Client: I'd like to understand what improves an antibody Fv against one target, the bacterial EndoU nuclease domain-containing protein from Ruminococcus; the sequence may cover one domain of it.
Target sequence: MFVEKHRVEELDEPVDVYNFHVEDYHTYFVGESAVWVHNSECKVSTSRRDHILEGEGPNDPGHGPNRGFGNSAFPDTWTDDYAIKAVEDVANSPNSTWRQSTGPGGGRNAPVTIGGPDANAPLTTRNGRPVRFIVEGRNHGLDVRVIVEPGGEGIVTGFPINR
Starting design: VH: QVQLQESGPGLVKPSETLSLTCSVSGASVSSASSIWIRQPAGKGLEWIGRFLNPDYISYNPSLRSRVTMSVDTSKNQFSLKLTSVTAADTAVYYCARTRGIFDLGIGFAYWGQGTLVTVSS VL: DIQMTQSPATLSASVGDRVSITCRASQSIYNQLAWYQQKPGKAPKLLIYKASTLQSGVPSRFSGSGSGSEFTLTISSLQPDDFAIYYCQQLKTDPETFGQGTKVEIK

Computed backbone of the complex, before any changes:
Amino acid sequence: MFVEKHRVEELDEPVDVYNFHVEDYHTYFVGESAVWVHNSECKVSTSRRDHILEGEGPNDPGHGPNRGFGNSAFPDTWTDDYAIKAVEDVANSPNSTWRQSTGPGGGRNAPVTIGGPDANAPLTTRNGRPVRFIVEGRNHGLDVRVIVEPGGEGIVTGFPINR
Amino acid sequence: QVQLQESGPGLVKPSETLSLTCSVSGASVSSASSIWIRQPAGKGLEWIGRFLNPDYISYNPSLRSRVTMSVDTSKNQFSLKLTSVTAADTAVYYCARTRGIFDLGIGFAYWGQGTLVTVSS
Amino acid sequence: DIQMTQSPATLSASVGDRVSITCRASQSIYNQLAWYQQKPGKAPKLLIYKASTLQSGVPSRFSGSGSGSEFTLTISSLQPDDFAIYYCQQLKTDPETFGQGTKVEIK
Repeated sequence: MFVEKHRVEELDEPVDVYNFHVEDYHTYFVGESAVWVHNSECKVSTSRRDHILEGEGPNDPGHGPNRGFGNSAFPDTWTDDYAIKAVEDVANSPNSTWRQSTGPGGGRNAPVTIGGPDANAPLTTRNGRPVRFIVEGRNHGLDVRVIVEPGGEGIVTGFPINR
Repeated sequence: QVQLQESGPGLVKPSETLSLTCSVSGASVSSASSIWIRQPAGKGLEWIGRFLNPDYISYNPSLRSRVTMSVDTSKNQFSLKLTSVTAADTAVYYCARTRGIFDLGIGFAYWGQGTLVTVSS
Repeated sequence: DIQMTQSPATLSASVGDRVSITCRASQSIYNQLAWYQQKPGKAPKLLIYKASTLQSGVPSRFSGSGSGSEFTLTISSLQPDDFAIYYCQQLKTDPETFGQGTKVEIK
């Protein structure tokens, strides 16, 4: 198993989401390359934390525990930090399913892959916006959906899903 | 019934490492969150950290650079190390535990009796 | 960090009195608050969680109320066993901070 470092850009603020070049890094650097383990995993940024937990308004409620948001919320026995951990764990799990949601080739009929985006999927749309993926997994006793932009911010949002 | 018991040296010299262990009986150490709390004489309670599992360990930011928690499942124990201690670290140290592994926001249902650690030359 | 502020710091009361202790959070913690009782030389004991739910084995004279950023612990008829220090704790985010305590002492 081979691990390659993220390209880490130094920003003016301390909270960053690390984006990795899809195609290559969870998969291969063959030969003498160092093994990359999940200690450079995607994290939820401060602004995305607030979006996930609190939402954006009455018509865009959040998913945080103990806020009365109903079935789309994490369990009321959880803390906020544990809810965010569950989102991060699904996004970073090698067992989660990935399906391209936006951009060329995205949508309901896009290929489903395991542990990462389809190698043939674009990173940006035709107008330069990051492509989004629906990432789903069972973790912490829940089915969780996470929206991920590998060519952009990384984790965009996440929430439990009901069947 | 679940019981917790702190153990470790009662006296630690300045600049050295404070090491404490909490023995859990009546349940697996892995079946709930493990917590350390301290209380200086005549003062309030300070949350030190939580160990839920190897992938979720959280420390009070005020202590993060000096604190390490660990679990030994074979001995059914969890431990605290606090490095570079000063007189300000003199306190009664409590181990505590949640009711269950997913009862993170419920509070601490189980506590040890506490052990005094004095930092003095 | 979320700061928890209790009032009063000390409360003198007699057996049979109704007493109330207030806890304020520096931001909304919804209902994610616990109350503890601590007697001299003993560990804290959980009384109430999720602001108003009584822990098993705790006498019904204890009750909790409030939500958001202001919470109250009430003892409806103070008993000799209730002279102790009381702490609130927020459980919304790590570090799960405690209030500074309220001492309930005999008048």

Consultant: Numbering runs sequentially along each chain. Structures and outcomes alike are computed: they reflect predicted interface quality, and no experiment backs them.

Client: Where does the antibody sit?

Consultant: In the model, it covers a short target helix containing D80, D81, Y82 and K85, plus loop residues N66, R67, D76 to T79 and H140. VH brings greasy side chains, L52, F102, L104 and I106, along with Y56; most of them gather around the target's Y82 and T77. The backbones of VH F102, L104 and G105 hydrogen-bond to T77. VL is more polar: Y30, Q32 and K50 meet the N66 and R67 loop, while K92 and D94 meet D80 and D81.

Client: The first step pairs VH D55N with VL K92D. The D55 backbone hydrogen-bonds to the target's K85. K92 contacts D80, bonds to it backbone to backbone, and lies near R67, a like charge. Does this pair weaken the interaction?

Consultant: Yes, the prediction is a much weaker interaction, so the starting design remains the running best. The model finds no dependable placement for either new residue. One possible reason is that K92D sets an acid beside the acidic D80, but the two replacements can't be separated.

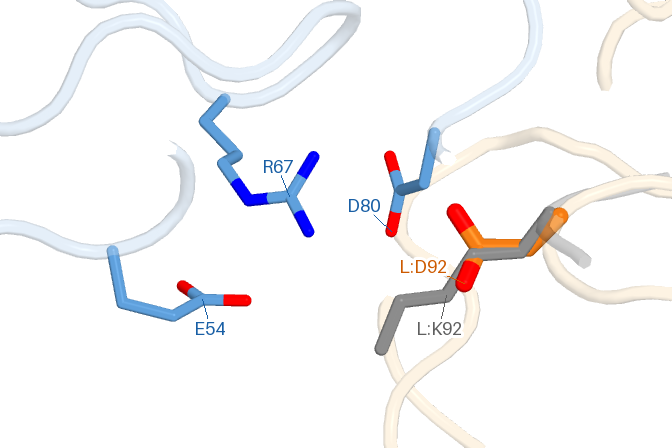
Close-up of VL K92D laid onto the earlier design's pose, with the old side chain gray, the new one orange, and target residues E54, R67 and D80 blue. The close-ups each come from a single predicted structure, whose polar contacts are dashed; some don't hold up in repeat predictions, and the text doesn't count them.

Client: Next is VL Y30Q alone. Y30 hydrogen-bonds to the target's E54 and R67 and lies against N66 and R67. What is your best estimate: does it strengthen, weaken or preserve binding?

Consultant: Weakens, by this estimate, and by a large margin; the running best is unchanged. No reliable contacts can be read for Q30. Glutamine is polar but lacks tyrosine's aromatic ring, which may matter here, though that alone hardly accounts for so large a drop.

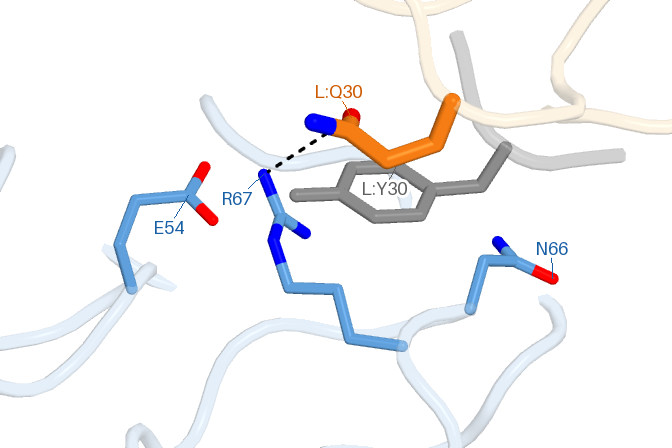
Close-up of VL Y30Q with target residues E54, N66 and R67.

Client: Now VH L104T with VL Y30E. L104 rests against Y82 and shares a backbone-to-backbone hydrogen bond with T77; Y30 has the contacts just described. Enhancing, neutral or detrimental?

Consultant: Detrimental, and strongly so, in the prediction. The running best stands, and neither new residue has a trustworthy position. Threonine offers Y82 less greasy surface than leucine, and glutamate brings a negative charge near E54, so either could contribute.

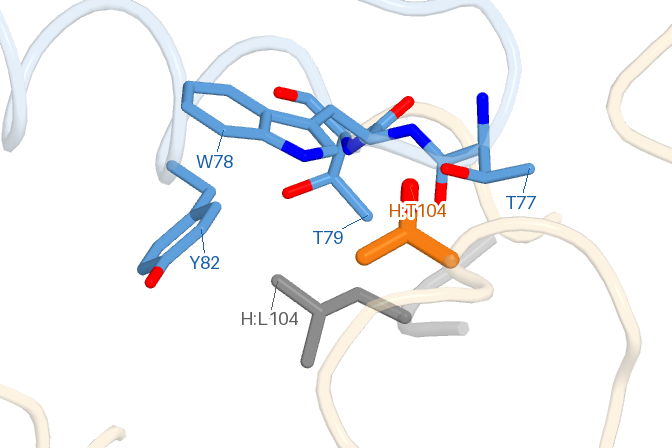
Close-up of VH L104T laid onto the earlier design's pose, with target residues T77, W78, T79 and Y82.

Client: The next step combines VH L52Q, VH Y56H and VL D94Y. L52 touches Y82, and Y56 touches Y82 and K85. The D94 backbone hydrogen-bonds to D81, although the two acids sit close together. Can this be regarded as beneficial?

Consultant: No, it is predicted to be severely detrimental, and nothing is carried forward. The interface can't be modelled with confidence, so new contacts are unknown. L52Q gives up greasy contact with Y82, which is a plausible cost, but the step doesn't show which replacement does the harm.

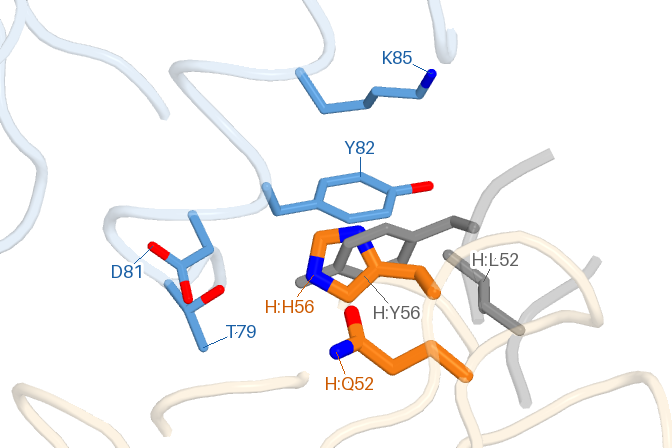
Close-up of VH Y56H and L52Q with target residues T79, D81, Y82 and K85.

Client: VL D94L then tests that position alone, removing the acid that sits near D81. Does it weaken or strengthen the grip on the target?

Consultant: It weakens the predicted grip greatly, and the running best keeps D94. L94 has no dependable pose. The contacts don't explain this: removing a like charge might be expected to help, and the recorded hydrogen bond comes from the backbone.

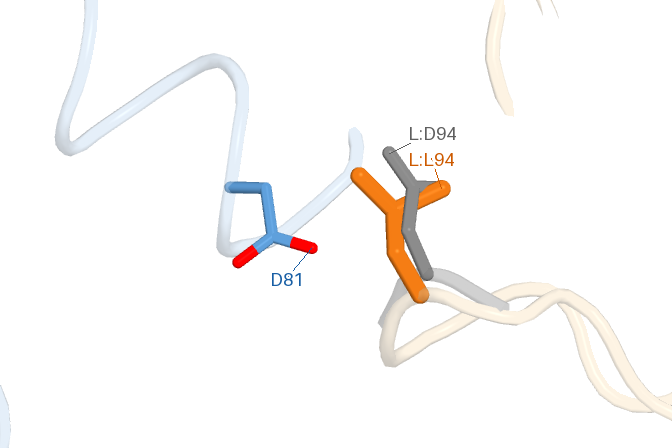
Close-up of VL D94L laid onto the earlier design's pose, with target residue D81.

Client: Another triple: VH D55Q, VH L104F and VL Y30K. The old residues are the ones already described, touching K85, then T77 and Y82, then E54, N66 and R67. Would swapping the running best for this variant improve the design?

Consultant: No, the prediction is a major setback, so the swap isn't made. None of the three new residues is placed reliably. Phenylalanine is greasy but bulkier than leucine, and lysine brings a positive charge near R67; either may contribute, and neither can be singled out.

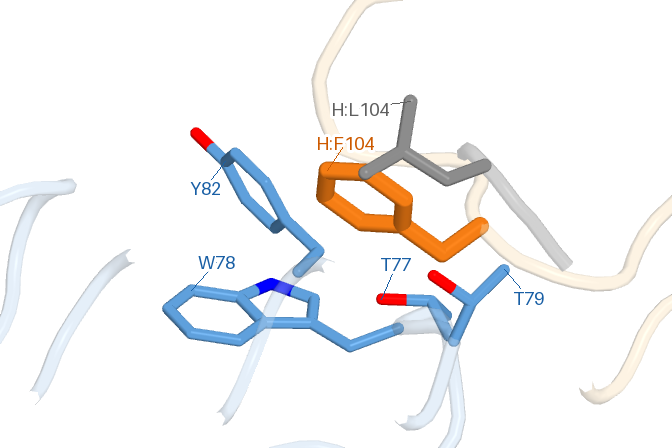
Close-up of VH L104F laid onto the earlier design's pose, with target residues T77, W78, T79 and Y82.

Client: Next is VL K92Y by itself. K92 still touches D80 and sits near R67. Does the replacement weaken the interaction?

Consultant: Yes, the predicted interaction is far weaker, and K92 stays in the running best. Y92's contacts can't be read with confidence. Tyrosine lacks the positive charge that lysine holds near D80, which may outweigh any relief from the like charge on R67.

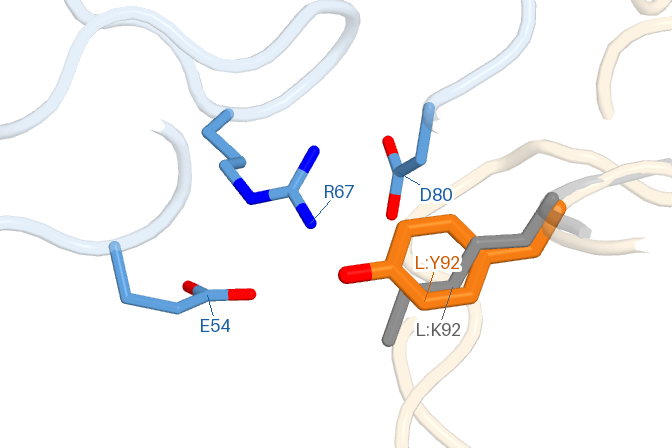
Close-up of VL K92Y laid onto the earlier design's pose, with target residues E54, R67 and D80.

Client: Back to D94, now as VL D94V, with the same backbone bond and the same nearby acid at stake. Does it strengthen, weaken or preserve binding?

Consultant: Weakens, by this computed estimate, and heavily; the running best is retained. V94 gets no settled placement. Valine, like leucine, is greasy where aspartate is polar, and that may suit this spot poorly, but the contacts themselves don't account for the drop.

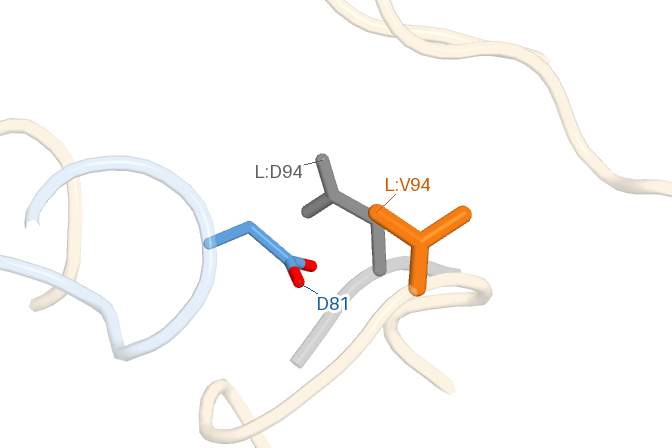
Close-up of VL D94V laid onto the earlier design's pose, with target residue D81.

Client: VL Y30K comes up alone this time, replacing the tyrosine that meets E54, N66 and R67. How would you classify its effect on interface affinity?

Consultant: Detrimental, with a large predicted loss, so Y30 remains. The model commits to no position for K30. Lysine could attract E54 but would repel R67, and it has no aromatic ring to lay against the loop.

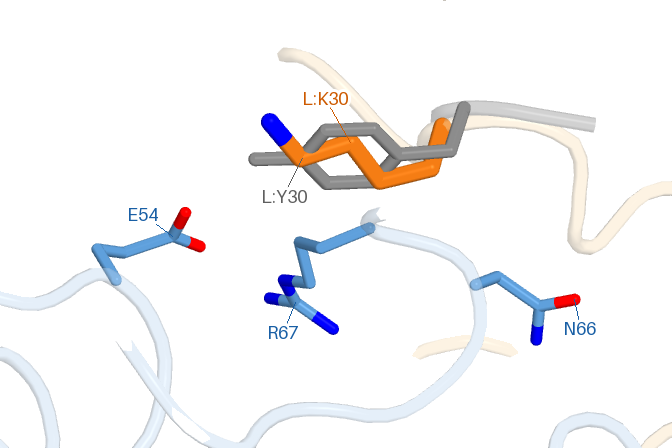
Close-up of VL Y30K with target residues E54, N66 and R67.

Client: VL Y30I is then paired with VL T93L. T93 makes only slight contact with R49, D80 and D81. Is the pair beneficial?

Consultant: No, it is predicted to be strongly detrimental, and the running best doesn't change. Neither new side chain is modelled dependably. Isoleucine can't hydrogen-bond through its side chain as Y30 does with E54 and R67, a likely cost, though T93L may share the blame.

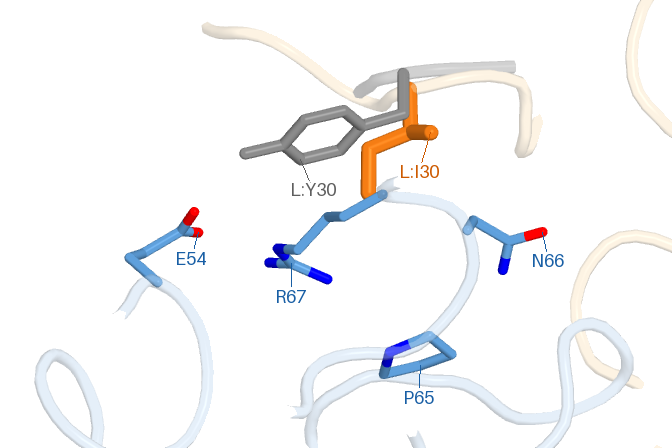
Close-up of VL Y30I laid onto the earlier design's pose, with target residues E54, P65, N66 and R67.

Client: VH F102L is next, on its own. F102 lies against Y82 and H140, and its backbone hydrogen-bonds to T77. Does this weaken or strengthen the grip?

Consultant: It strengthens the predicted grip, and F102L enters the running best. L102 keeps the backbone bond to T77 and the contacts with Y82 and H140, and adds contact with W78. Leucine's smaller, still greasy side chain probably fits these aromatic neighbors better.

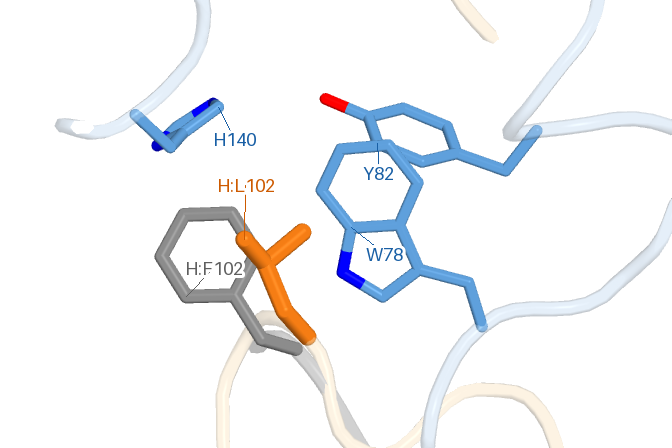
Close-up of VH F102L with target residues W78, Y82 and H140.

Client: From there, VH S58A, L102G and I106G are made together. S58 has no steady contact, L102 has those you just listed, and I106 rests on T77. Would this variant improve on the running best?

Consultant: No, it is a severe setback by prediction, and L102 stays. The new residues have no reliable pose. Glycine has no side chain to cover W78, Y82, H140 or T77, so lost greasy contact is the likely reason, shared in unknown proportion between the two glycines.

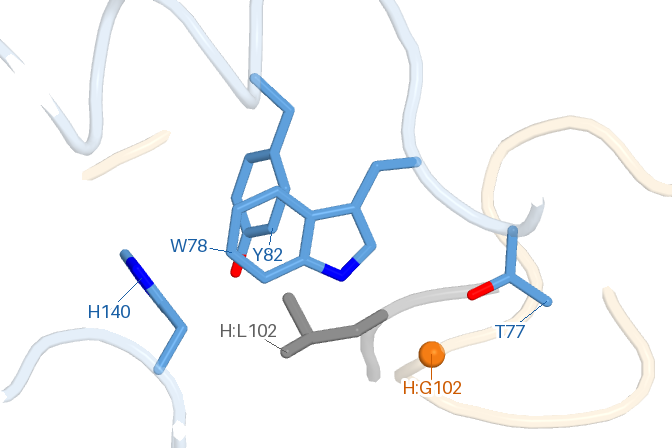
Close-up of VH L102G with target residues T77, W78, Y82 and H140.

Client: The next step joins VH L102V with VL N31S and T93V. L102 is as before, N31 brushes N66, and T93 lightly meets R49, D80 and D81. Does the trio weaken the interaction?

Consultant: Yes, the model expects a much weaker interaction, and the running best holds. No contacts can be assigned with confidence. Valine is greasy but shorter than leucine, so it may reach less of the aromatic cluster, although the other two replacements can't be excluded as causes.

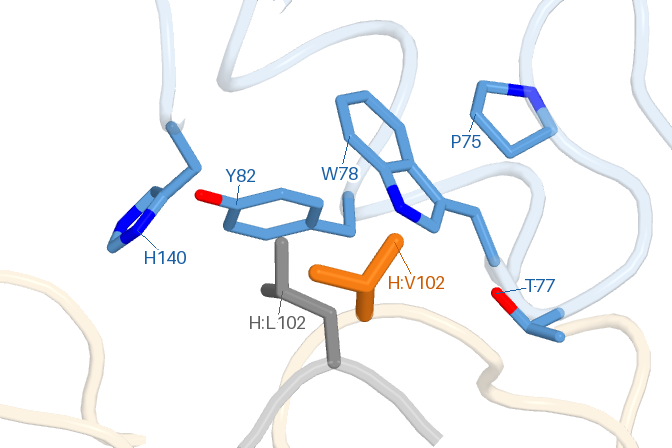
Close-up of VH L102V laid onto the earlier design's pose, with target residues P75, T77, W78, Y82 and H140.

Client: Now VH Y56H, D103Y and L104T. Y56 touches Y82 and K85, D103 only grazes T77, and L104 touches Y82 and bonds to T77 through its backbone. Your best estimate?

Consultant: Weakens, by this estimate, and by a wide predicted margin; nothing is adopted. The placement is again unreliable. L104T reduces the greasy surface offered to Y82, a plausible part of the loss, but the three effects are entangled.

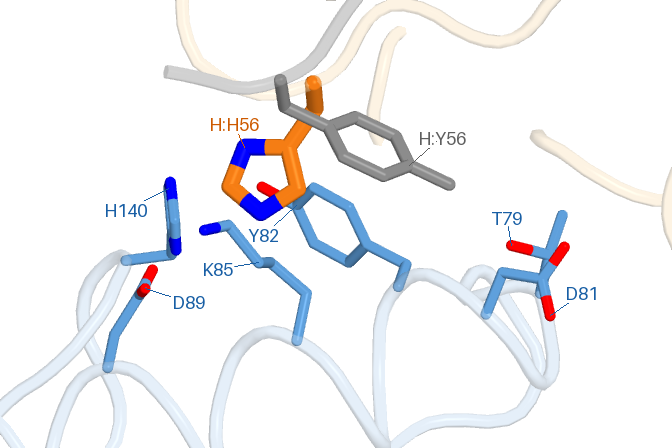
Close-up of VH Y56H with target residues T79, D81, Y82, K85, D89 and H140.

Client: VL L91Q and E96Q go together next. Both old residues make only faint contact with T79. Enhancing, neutral or detrimental?

Consultant: Enhancing, by prediction, so both replacements join the running best. Q91 and Q96 touch T79 as faintly as before, so the contacts don't explain the gain. Losing E96's negative charge near an acidic stretch of target may help, but the pair isn't separated.

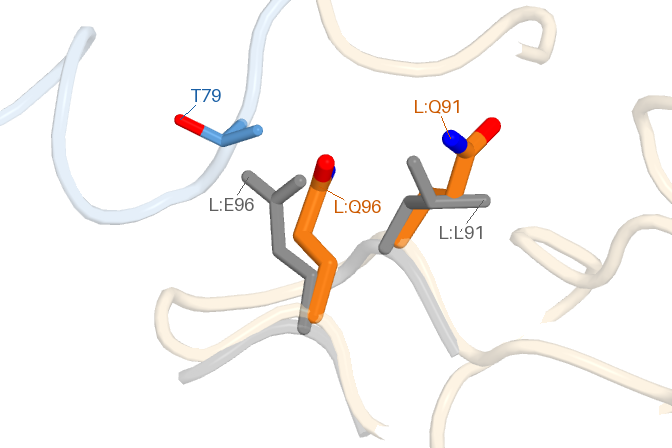
Close-up of VL L91Q and E96Q with target residue T79.

Client: The next step makes VH I106L, VL Y30Q and VL P95H. In the running best I106 touches T77 only lightly, Y30 keeps its contacts with E54, N66 and R67, and P95 has no steady contact. Is this beneficial?

Consultant: Yes, it is predicted to be beneficial, and all three are carried forward. L106 now rests firmly on T77. Q30 still lies against N66 and R67 but no longer hydrogen-bonds to E54 or R67, and H95 has no steady contact. Elsewhere, L104 gains contact with T79, and D94 gains a hydrogen bond to T79 and contact with D81, while T93 loses contact with D80. The new contacts around T77 and T79 may offset what Y30 gave up, but no single replacement earns the credit.

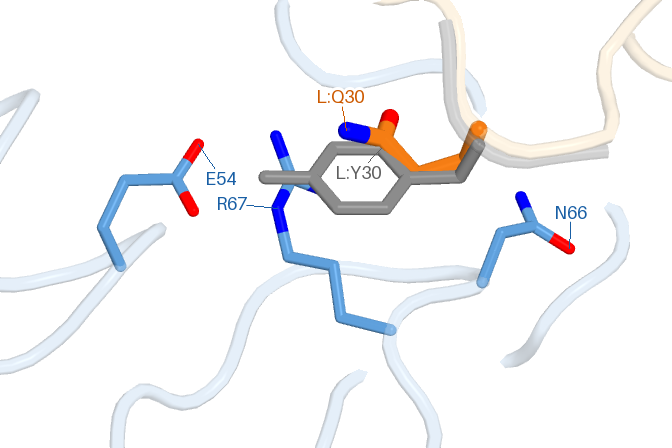
Close-up of VL Y30Q with target residues E54, N66 and R67.

Client: Which design is the overall best?

Consultant: This last one, predicted to be far better than the start. It carries VH F102L and I106L, and VL Y30Q, L91Q, P95H and E96Q.
Final design: VH: QVQLQESGPGLVKPSETLSLTCSVSGASVSSASSIWIRQPAGKGLEWIGRFLNPDYISYNPSLRSRVTMSVDTSKNQFSLKLTSVTAADTAVYYCARTRGILDLGLGFAYWGQGTLVTVSS VL: DIQMTQSPATLSASVGDRVSITCRASQSIQNQLAWYQQKPGKAPKLLIYKASTLQSGVPSRFSGSGSGSEFTLTISSLQPDDFAIYYCQQQKTDHQTFGQGTKVEIK

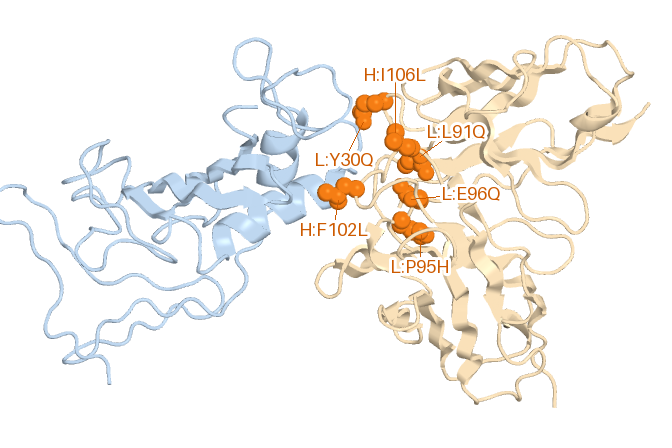
The whole final complex, target pale blue and binder pale orange, with the side chains that differ from the start as orange spheres.

Client: What does this target want from a binder?

Consultant: On VH, the predictions favor greasy side chains of the right size around Y82, W78, H140 and T77. Position 102 has the clearest evidence: leucine alone beats phenylalanine, while glycine and valine appear only in losing combinations. Leucine also looks suitable at 52, 104 and 106, though replacements there were always made in company. Y56 is worth keeping, since both combinations with histidine fail. G105 also bonds to T77 through its backbone, but was never varied.

On VL, the predictions favor keeping K92 near D80 and D94 near T79 and D81. Tyrosine at 92, and leucine or valine at 94, each fail alone. Q32 and K50 hydrogen-bond to N66, and K50 also to the D76 backbone; neither was varied. Position 30 depends on context: glutamine fails alone in the starting design but is accepted in the final combination. Lysine fails there alone, and glutamate and isoleucine fail in company, so a polar, uncharged residue looks safest.

What to avoid, then, is shrinking the greasy VH contacts, placing greasy residues at VL 94, or removing the lysine at VL 92.